Scientist: A glutamate sits beside a hydrophobic patch on the helices of this target, an Hpt domain-containing protein from Azonexus sp. The binder is a nanobody, with residues numbered sequentially along each chain.

The target sequence is: MPTPSETPSPADLPQVDLSDLQATLGQEAKRIIPIVLDSFLKESAGYIAALEAAQDLETCTRFVHNLKSSSATLGVMHFSALCKEAEKVARSGDEAGFRKLAAGLIEAYGAVRQAVTAELEAMRSAQ

The starting nanobody is: QVQLQESGGGLVQPGGSLRLSCAASGTTYSLDSVGWYRQAPGKERELVASIILRTLIIYAESVEGRFTISRDNVKNTLYLQMNSLKPEDTAMYYCRDYDSGSWGQGTQVTVSS

The two are predicted to dock like this:
Amino acid sequence: MPTPSETPSPADLPQVDLSDLQATLGQEAKRIIPIVLDSFLKESAGYIAALEAAQDLETCTRFVHNLKSSSATLGVMHFSALCKEAEKVARSGDEAGFRKLAAGLIEAYGAVRQAVTAELEAMRSAQ
Amino acid sequence: QVQLQESGGGLVQPGGSLRLSCAASGTTYSLDSVGWYRQAPGKERELVASIILRTLIIYAESVEGRFTISRDNVKNTLYLQMNSLKPEDTAMYYCRDYDSGSWGQGTQVTVSS
């Protein structure tokens, strides 16, 4: 959480490590990675909105699982780890614990969105 | 740990079809980000088709319109339907689970003129 007197700078944003995705896509990487980043931003916003709306536990568990996997694909590993812990707690039947962790995901998401957006803009400018 | 096993390769004539299967074991959930790759003798392994972020389907330009990737999350199986096969499609075909980084051992596809 940034202090009230500071807005996160680009250096304070979570890591977005695309090296594994680049290796995975090979020659297609320049064409496809911007599409993947854009898809992540759209999909993740919907999942976070569901958490904010406190949708049922089964639905939220699926969405947190999807966030975990999607974040890992982009190498956003800290956020992915937070999603993994929330998923584990939900599957144990601890809804109260899950809702506490989900609040943390909601708080962390803004910086993740900013980091991924910055990466997408950088790739599009390099075209 | 995910274990992957390809099957369905073989010898076909140009213009023919094959369906490859990749059975996954050792996972509790569906294969969310997965792909098919191929390696011809003397060439580097290249992407053929992939599913990324569970829903984004990607094809190499050389196979688009001829190949279709799909999966069955109940059976934990990834498929590659290959139509209108060409001699240039001859290669060892591999599946990969991107989340675990695991590769299968491959299945040979040979398209002979």

Colleague: The structures, and every verdict of stronger, weaker or unchanged binding, are computed rather than measured. Substitutions are always in the binder, and their contact partners belong to the target.

Scientist: Take Ser50→Thr, Arg54→Leu, Leu56→Trp and Ile58→Thr. Ser50 has no steady partner. Arg54 forms a salt bridge with that glutamate, Glu43, hydrogen-bonds to Tyr47 and touches Asn66. Leu56 covers Ile35 and Val36, and Ile58 meets Ile32. True or false: binding suffers.

Colleague: True, predicted binding is far weaker, and no reliable complex emerges. Losing the charge pair while reshaping hydrophobic contacts may be responsible.

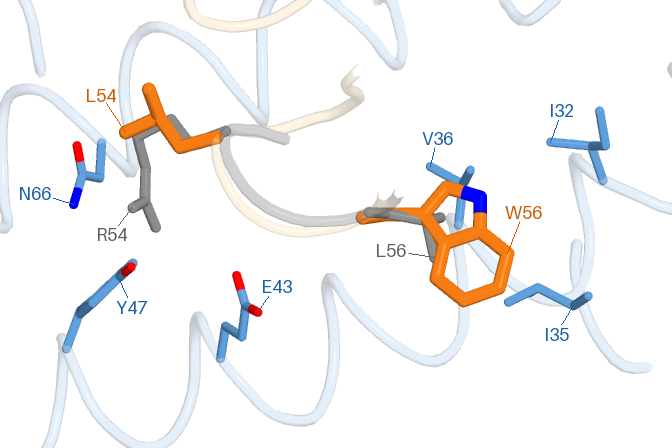
Leu56→Trp and Arg54→Leu near target Ile35, Val36 and Glu43, with old side chains gray, new ones orange and target residues blue. Here and below, any dashes link polar atoms that lie close in one sampled model; the discussion ignores those that don't recur across predictions.

Scientist: Asp32 hydrogen-bonds to His65 and Ser69. Does Asp32→Asn, with Leu56→Gly at the Ile35 and Val36 contact, outperform the baseline?

Colleague: No, it is predicted to underperform badly, with no dependable placement. Glycine removes a hydrophobic side chain and asparagine a charge; either could matter.

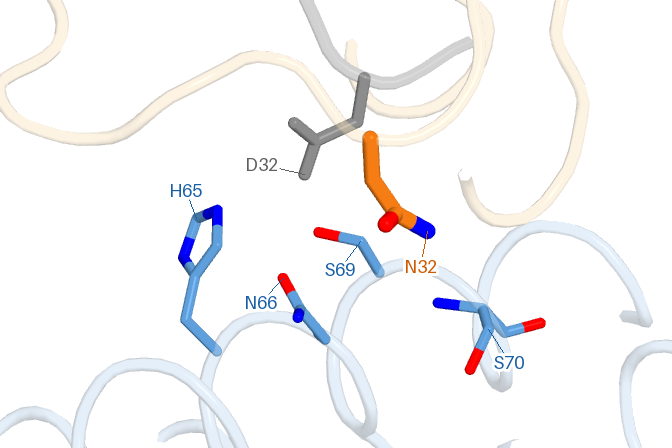
Asp32→Asn near target His65 and Ser69.

Scientist: Evaluate Ser50→Leu with Leu53→Trp: better, worse or equivalent? Ser50 lacks a partner, whereas Leu53 nestles among Val36, Ser39, Phe40, Ser70 and Thr73.

Colleague: Worse, as modelled. Leu50 grazes Leu25 and Trp53 keeps most of leucine's partners, but binder Arg54 loses Glu43, Tyr47 and Asn66. The bulky ring may displace its neighbor.

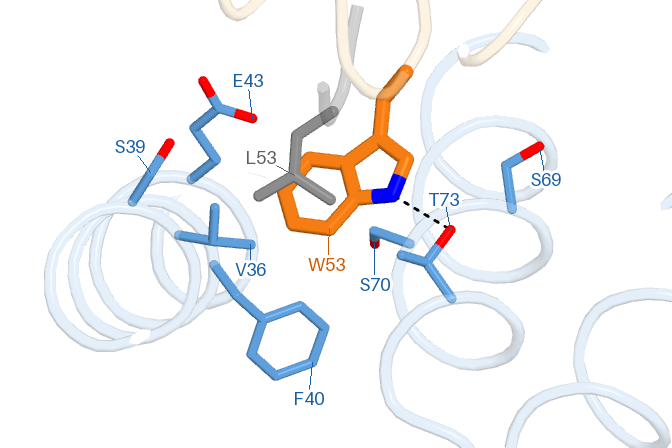
Leu53→Trp near target Val36, Phe40 and Ser70.

Scientist: Could Asp32→Tyr and Leu53→Thr, replacing the partner of His65 and that nestled leucine, weaken the interaction?

Colleague: Yes, severe weakening is expected. Both newcomers hydrogen-bond to Glu43, while Arg54 loses its salt bridge and position 53 leaves Val36 and Phe40. The new polar contacts apparently cannot compensate.

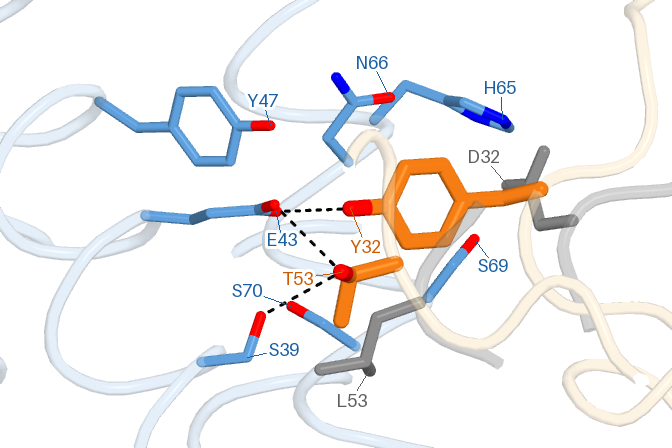
Leu53→Thr and Asp32→Tyr near target Ser39, Glu43 and Ser69.

Scientist: Tyr29 has no steady contact, and Ile52 touches Val36. True or false: with Tyr29→Glu and Ile52→Leu, the nanobody binds less well.

Colleague: False; predicted binding improves, and this becomes the baseline. Leu52 rests against Leu21, perhaps fitting better because it branches farther from the backbone. Glu29 approaches the like-charged Glu87, which offers no obvious benefit.

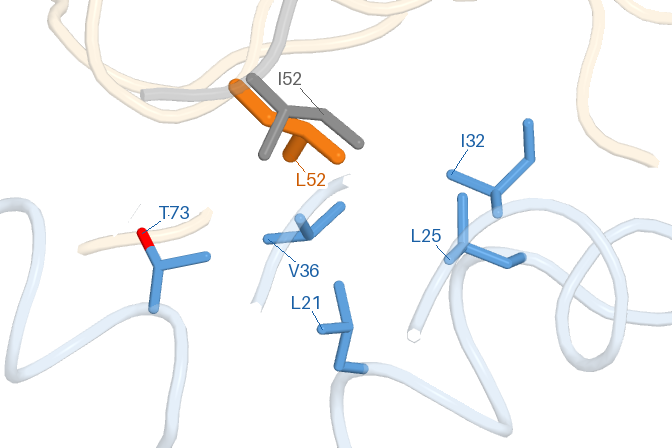
Ile52→Leu near target Leu21 and Val36.

Scientist: Arg54 now bonds to Glu43, Asn66 and Ser70. Leu53 holds its pocket, Ile58 meets Ile32, and Asp99 grazes Ser69. Does combining Leu53→Phe, Arg54→Ser, Ile58→Leu and Asp99→Phe beat the baseline?

Colleague: No, computed binding is much poorer, and the variant cannot be placed reliably. Serine's lack of reach and charge is one plausible cause.

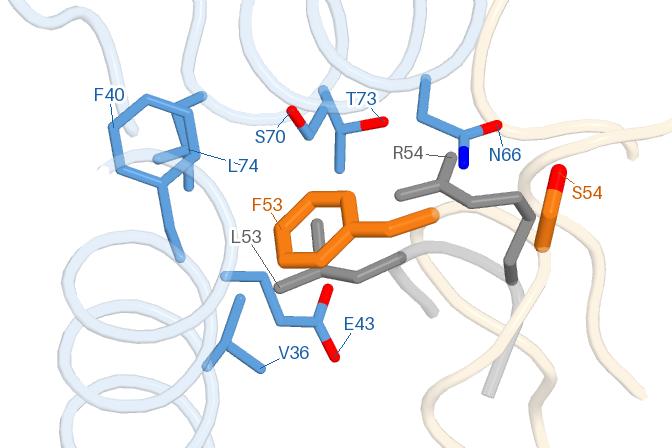
Leu53→Phe and Arg54→Ser near target Phe40, Glu43 and Asn66.

Scientist: How would you rate Leu52→Tyr, Leu56→His, Tyr98→Phe and Asp99→Pro? Leu52 touches Leu21, Leu56 covers Ile35 and Val36, Tyr98 meets Thr24, and Asp99 brushes Ser69.

Colleague: A worse binder, by prediction. Tyr52 adds Ile32 and Val36, His56 trades Val36 for a hydrogen bond to Ser39, and Phe98 shifts to Leu21. Binder Glu61 loses its salt bridge with target Arg31. That loss, or polarity at 56, may outweigh the gains.

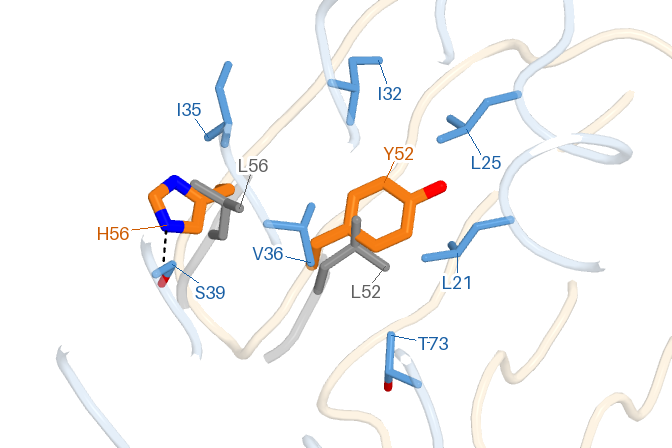
Leu52→Tyr and Leu56→His near target Leu21, Val36 and Ser39.

Scientist: Ser33 only brushes Thr73, and Ile58 lies against Ile32. Could Ser33→Asn with Ile58→Val weaken binding?

Colleague: Unlikely; they are predicted to strengthen it, and both join the baseline. Val58 keeps Ile32, Asn33 lightly touches Ser69 and Thr73, and binder Asp32 loses its bond to Ser69. These contacts don't explain the gain.

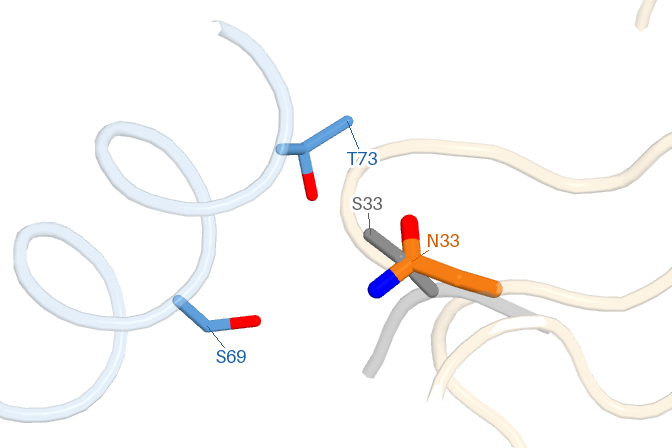
Ser33→Asn near target Ser69 and Thr73.

Scientist: Consider Leu52→Ala, Leu53→Phe, Arg54→Tyr and Arg96→Gly. The old residues meet Leu21, the Phe40 pocket, Glu43 and, faintly, Thr24, respectively. True or false: this falls short of the baseline.

Colleague: True, far short in predicted binding. Ala52 and Gly96 have no steady partners, while Phe53 keeps most pocket contacts. Tyr54 hydrogen-bonds to His65 and Asn66 but cannot form a salt bridge, which probably contributes.

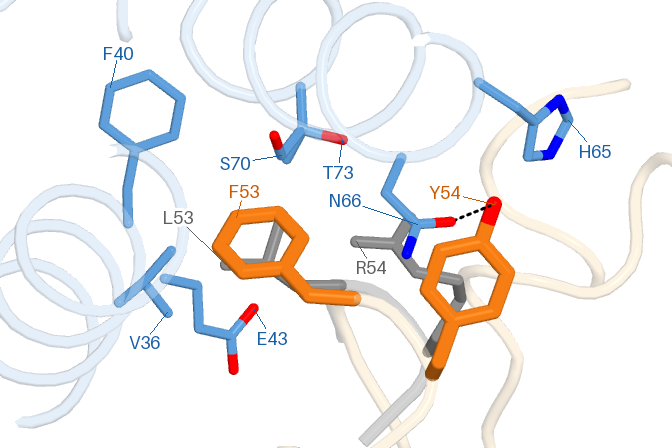
Leu53→Phe and Arg54→Tyr near target Phe40, Glu43 and His65.

Scientist: Thr28 has no steady partner, and Tyr98 leans on Thr24. Does the variant with Thr28→Ile and Tyr98→Leu bind better?

Colleague: No, the two are predicted to perform alike, so the baseline stays. Ile28 finds no partner and binder Leu52 slips off Leu21. Leu98 still meets Thr24, suggesting that this contact needs no aromatic ring.

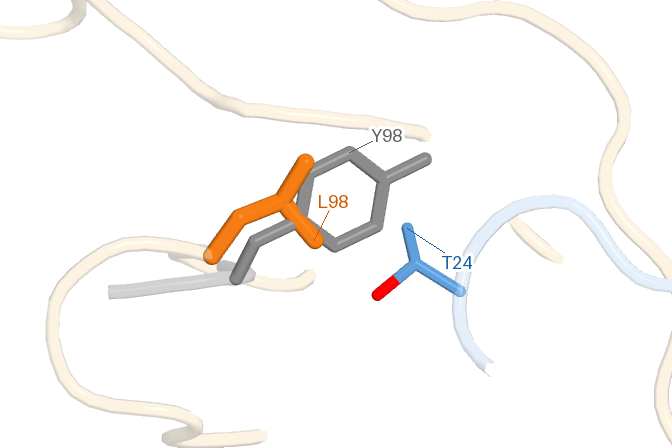
Tyr98→Leu near target Thr24.

Scientist: Evaluate Thr28→Ile, Leu31→Ile, Val34→Ile and Ile57→Lys, all at positions without steady target contact.

Colleague: A better binder in the predictions, so all four carry forward. None gains a partner, but binder Ser30 and Asp32 gain hydrogen bonds to His65 and Ser69, respectively, while Leu52 loosens from Leu21. The loops may settle differently, though no single substitution can take credit.

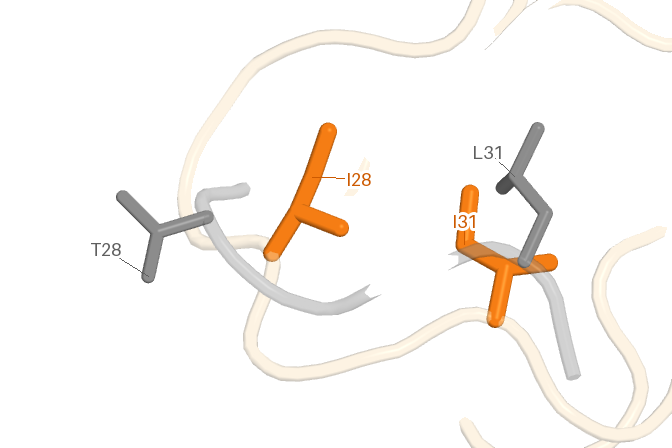
Thr28→Ile and Leu31→Ile, with no target residue near enough to draw.

Scientist: Could Ile31→Arg, at a position without contacts, and Tyr98→Asp, at the Thr24 contact, weaken the interaction?

Colleague: Unlikely; modelled binding stays similar, and the baseline stands. Binder Arg31 finds no partner and Asp98 only skims Thr24. Binder Ser30 and Tyr37 lose hydrogen bonds and Glu61 its salt bridge, so those links may be dispensable.

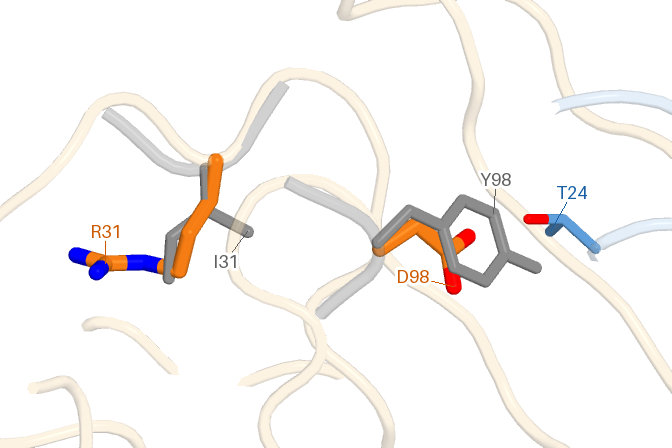
Tyr98→Asp and Ile31→Arg, shown with target Thr24.

Scientist: Now Ser30→Lys, Leu53→Tyr, Arg54→Leu and Tyr59→Arg. Ser30 bonds to His65, Leu53 fills its pocket, Arg54 pairs with Glu43, and Tyr59's backbone bonds to target Arg31. True or false: binding declines.

Colleague: True, the predicted decline is steep. Arg59 preserves the backbone bond, but Lys30 loses His65, Tyr53 leaves Val36 and Phe40, and Leu54 retains only packing against Asn66. Disrupting the pocket and salt bridge together is the likely cost.

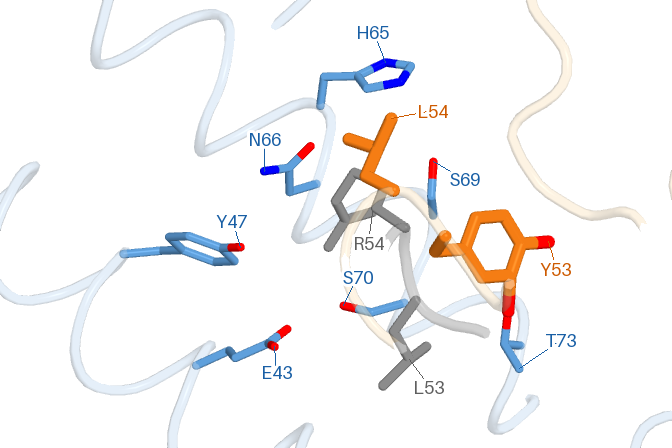
Leu53→Tyr and Arg54→Leu near target Glu43, Asn66 and Ser70.

Scientist: Does changing just the pocket leucine and Glu43's partner, with Leu53→Phe and Arg54→Pro, outperform the baseline?

Colleague: No, it is expected to underperform. Phe53 keeps every pocket partner except Ser39, while Pro54 merely touches Asn66. The missing arginine bonds probably matter, though phenylalanine could share the blame.

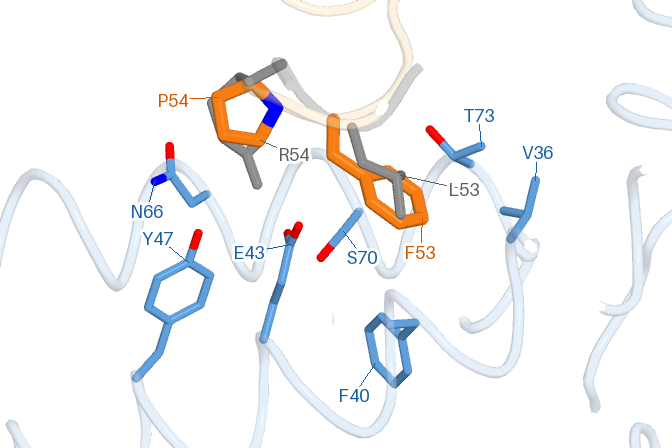
Leu53→Phe and Arg54→Pro near target Phe40, Glu43 and Asn66.

Scientist: Better, worse or equivalent: Asn33→Arg, Leu53→Val, Leu56→Ile and Tyr59→Met? Asn33 now hydrogen-bonds to Thr73, both leucines touch Val36 and its neighbors, and Tyr59's backbone holds target Arg31.

Colleague: Far worse, as computed. Arg33 and Met59 preserve those bonds, but Val53 loses Val36, Ser39 and Phe40, Ile56 loses Ile35, and Arg54 parts from Glu43. Side chains branched near the backbone may fit poorly at 53 and 56.

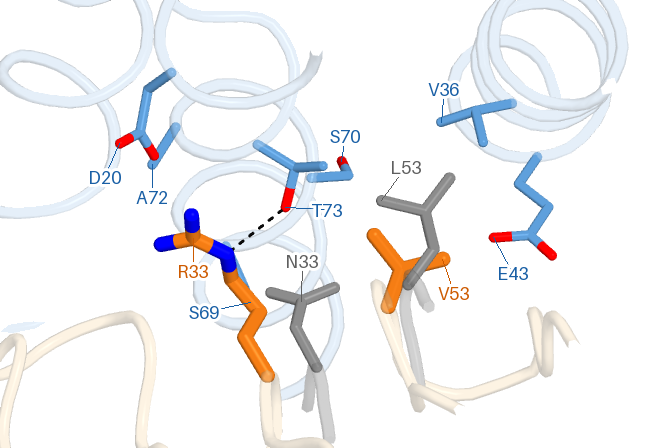
Leu53→Val and Asn33→Arg near target Val36, Ser69 and Thr73.

Scientist: Leu52 now just brushes Leu21, Leu25 and Val36, while Arg54 bonds to Glu43, Asn66 and Ser70. Could Leu52→Gly with Arg54→Asp weaken binding?

Colleague: Yes, drastically in the prediction, which yields no trustworthy arrangement. Aspartate would probably repel Glu43, and glycine may loosen the loop.

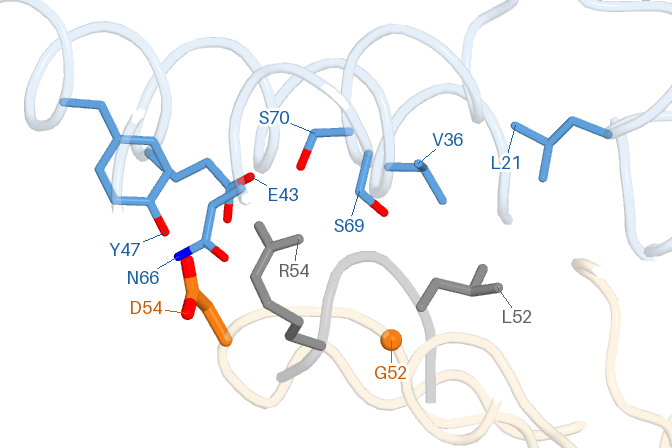
Arg54→Asp and Leu52→Gly, laid onto the baseline's pose, near target Leu21, Glu43 and Asn66.

Scientist: Which design comes out best overall?

Colleague: The one carrying Thr28→Ile, Tyr29→Glu, Leu31→Ile, Ser33→Asn, Val34→Ile, Ile52→Leu, Ile57→Lys and Ile58→Val. It is predicted to bind far better than the start, with a confidently modelled interface.

Its sequence is: QVQLQESGGGLVQPGGSLRLSCAASGTIESIDNIGWYRQAPGKERELVASILLRTLKVYAESVEGRFTISRDNVKNTLYLQMNSLKPEDTAMYYCRDYDSGSWGQGTQVTVSS

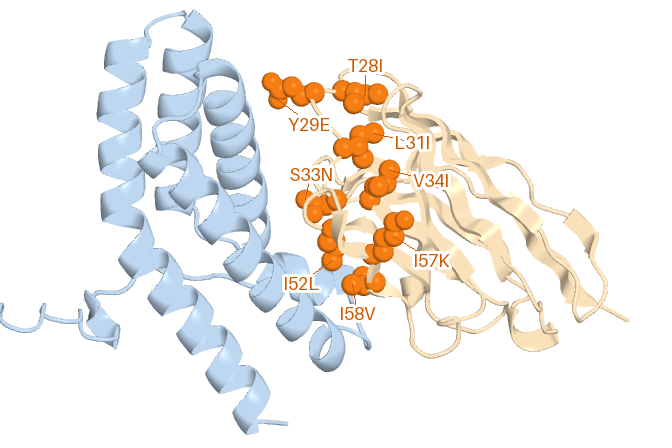
The final complex, with the target pale blue, the binder pale orange and side chains that differ from the start as orange spheres.

Scientist: So what does this target want from a binder?

Colleague: The predictions favor an interface centered on the binder's CDR2 loop. Leu53 fits against Val36 and Phe40, and the long, positive Arg54 reaches Glu43, Asn66 and Ser70. Aliphatic Leu56 and Val58 cover the hydrophobic strip of Ile32, Ile35 and Val36. Alongside, small polar binder residues at 30, 32 and 33 hydrogen-bond to His65, Ser69 and Thr73, while binder Leu47 covers Leu25. Position 98 appears tolerant.

Avoid removing or reversing the charge at 54, resizing 53 or making it polar, and giving up leucine at 56. Every variant doing so has weaker predicted binding, although none isolates one substitution. The computed gains come from keeping that core and making mostly modest changes around it.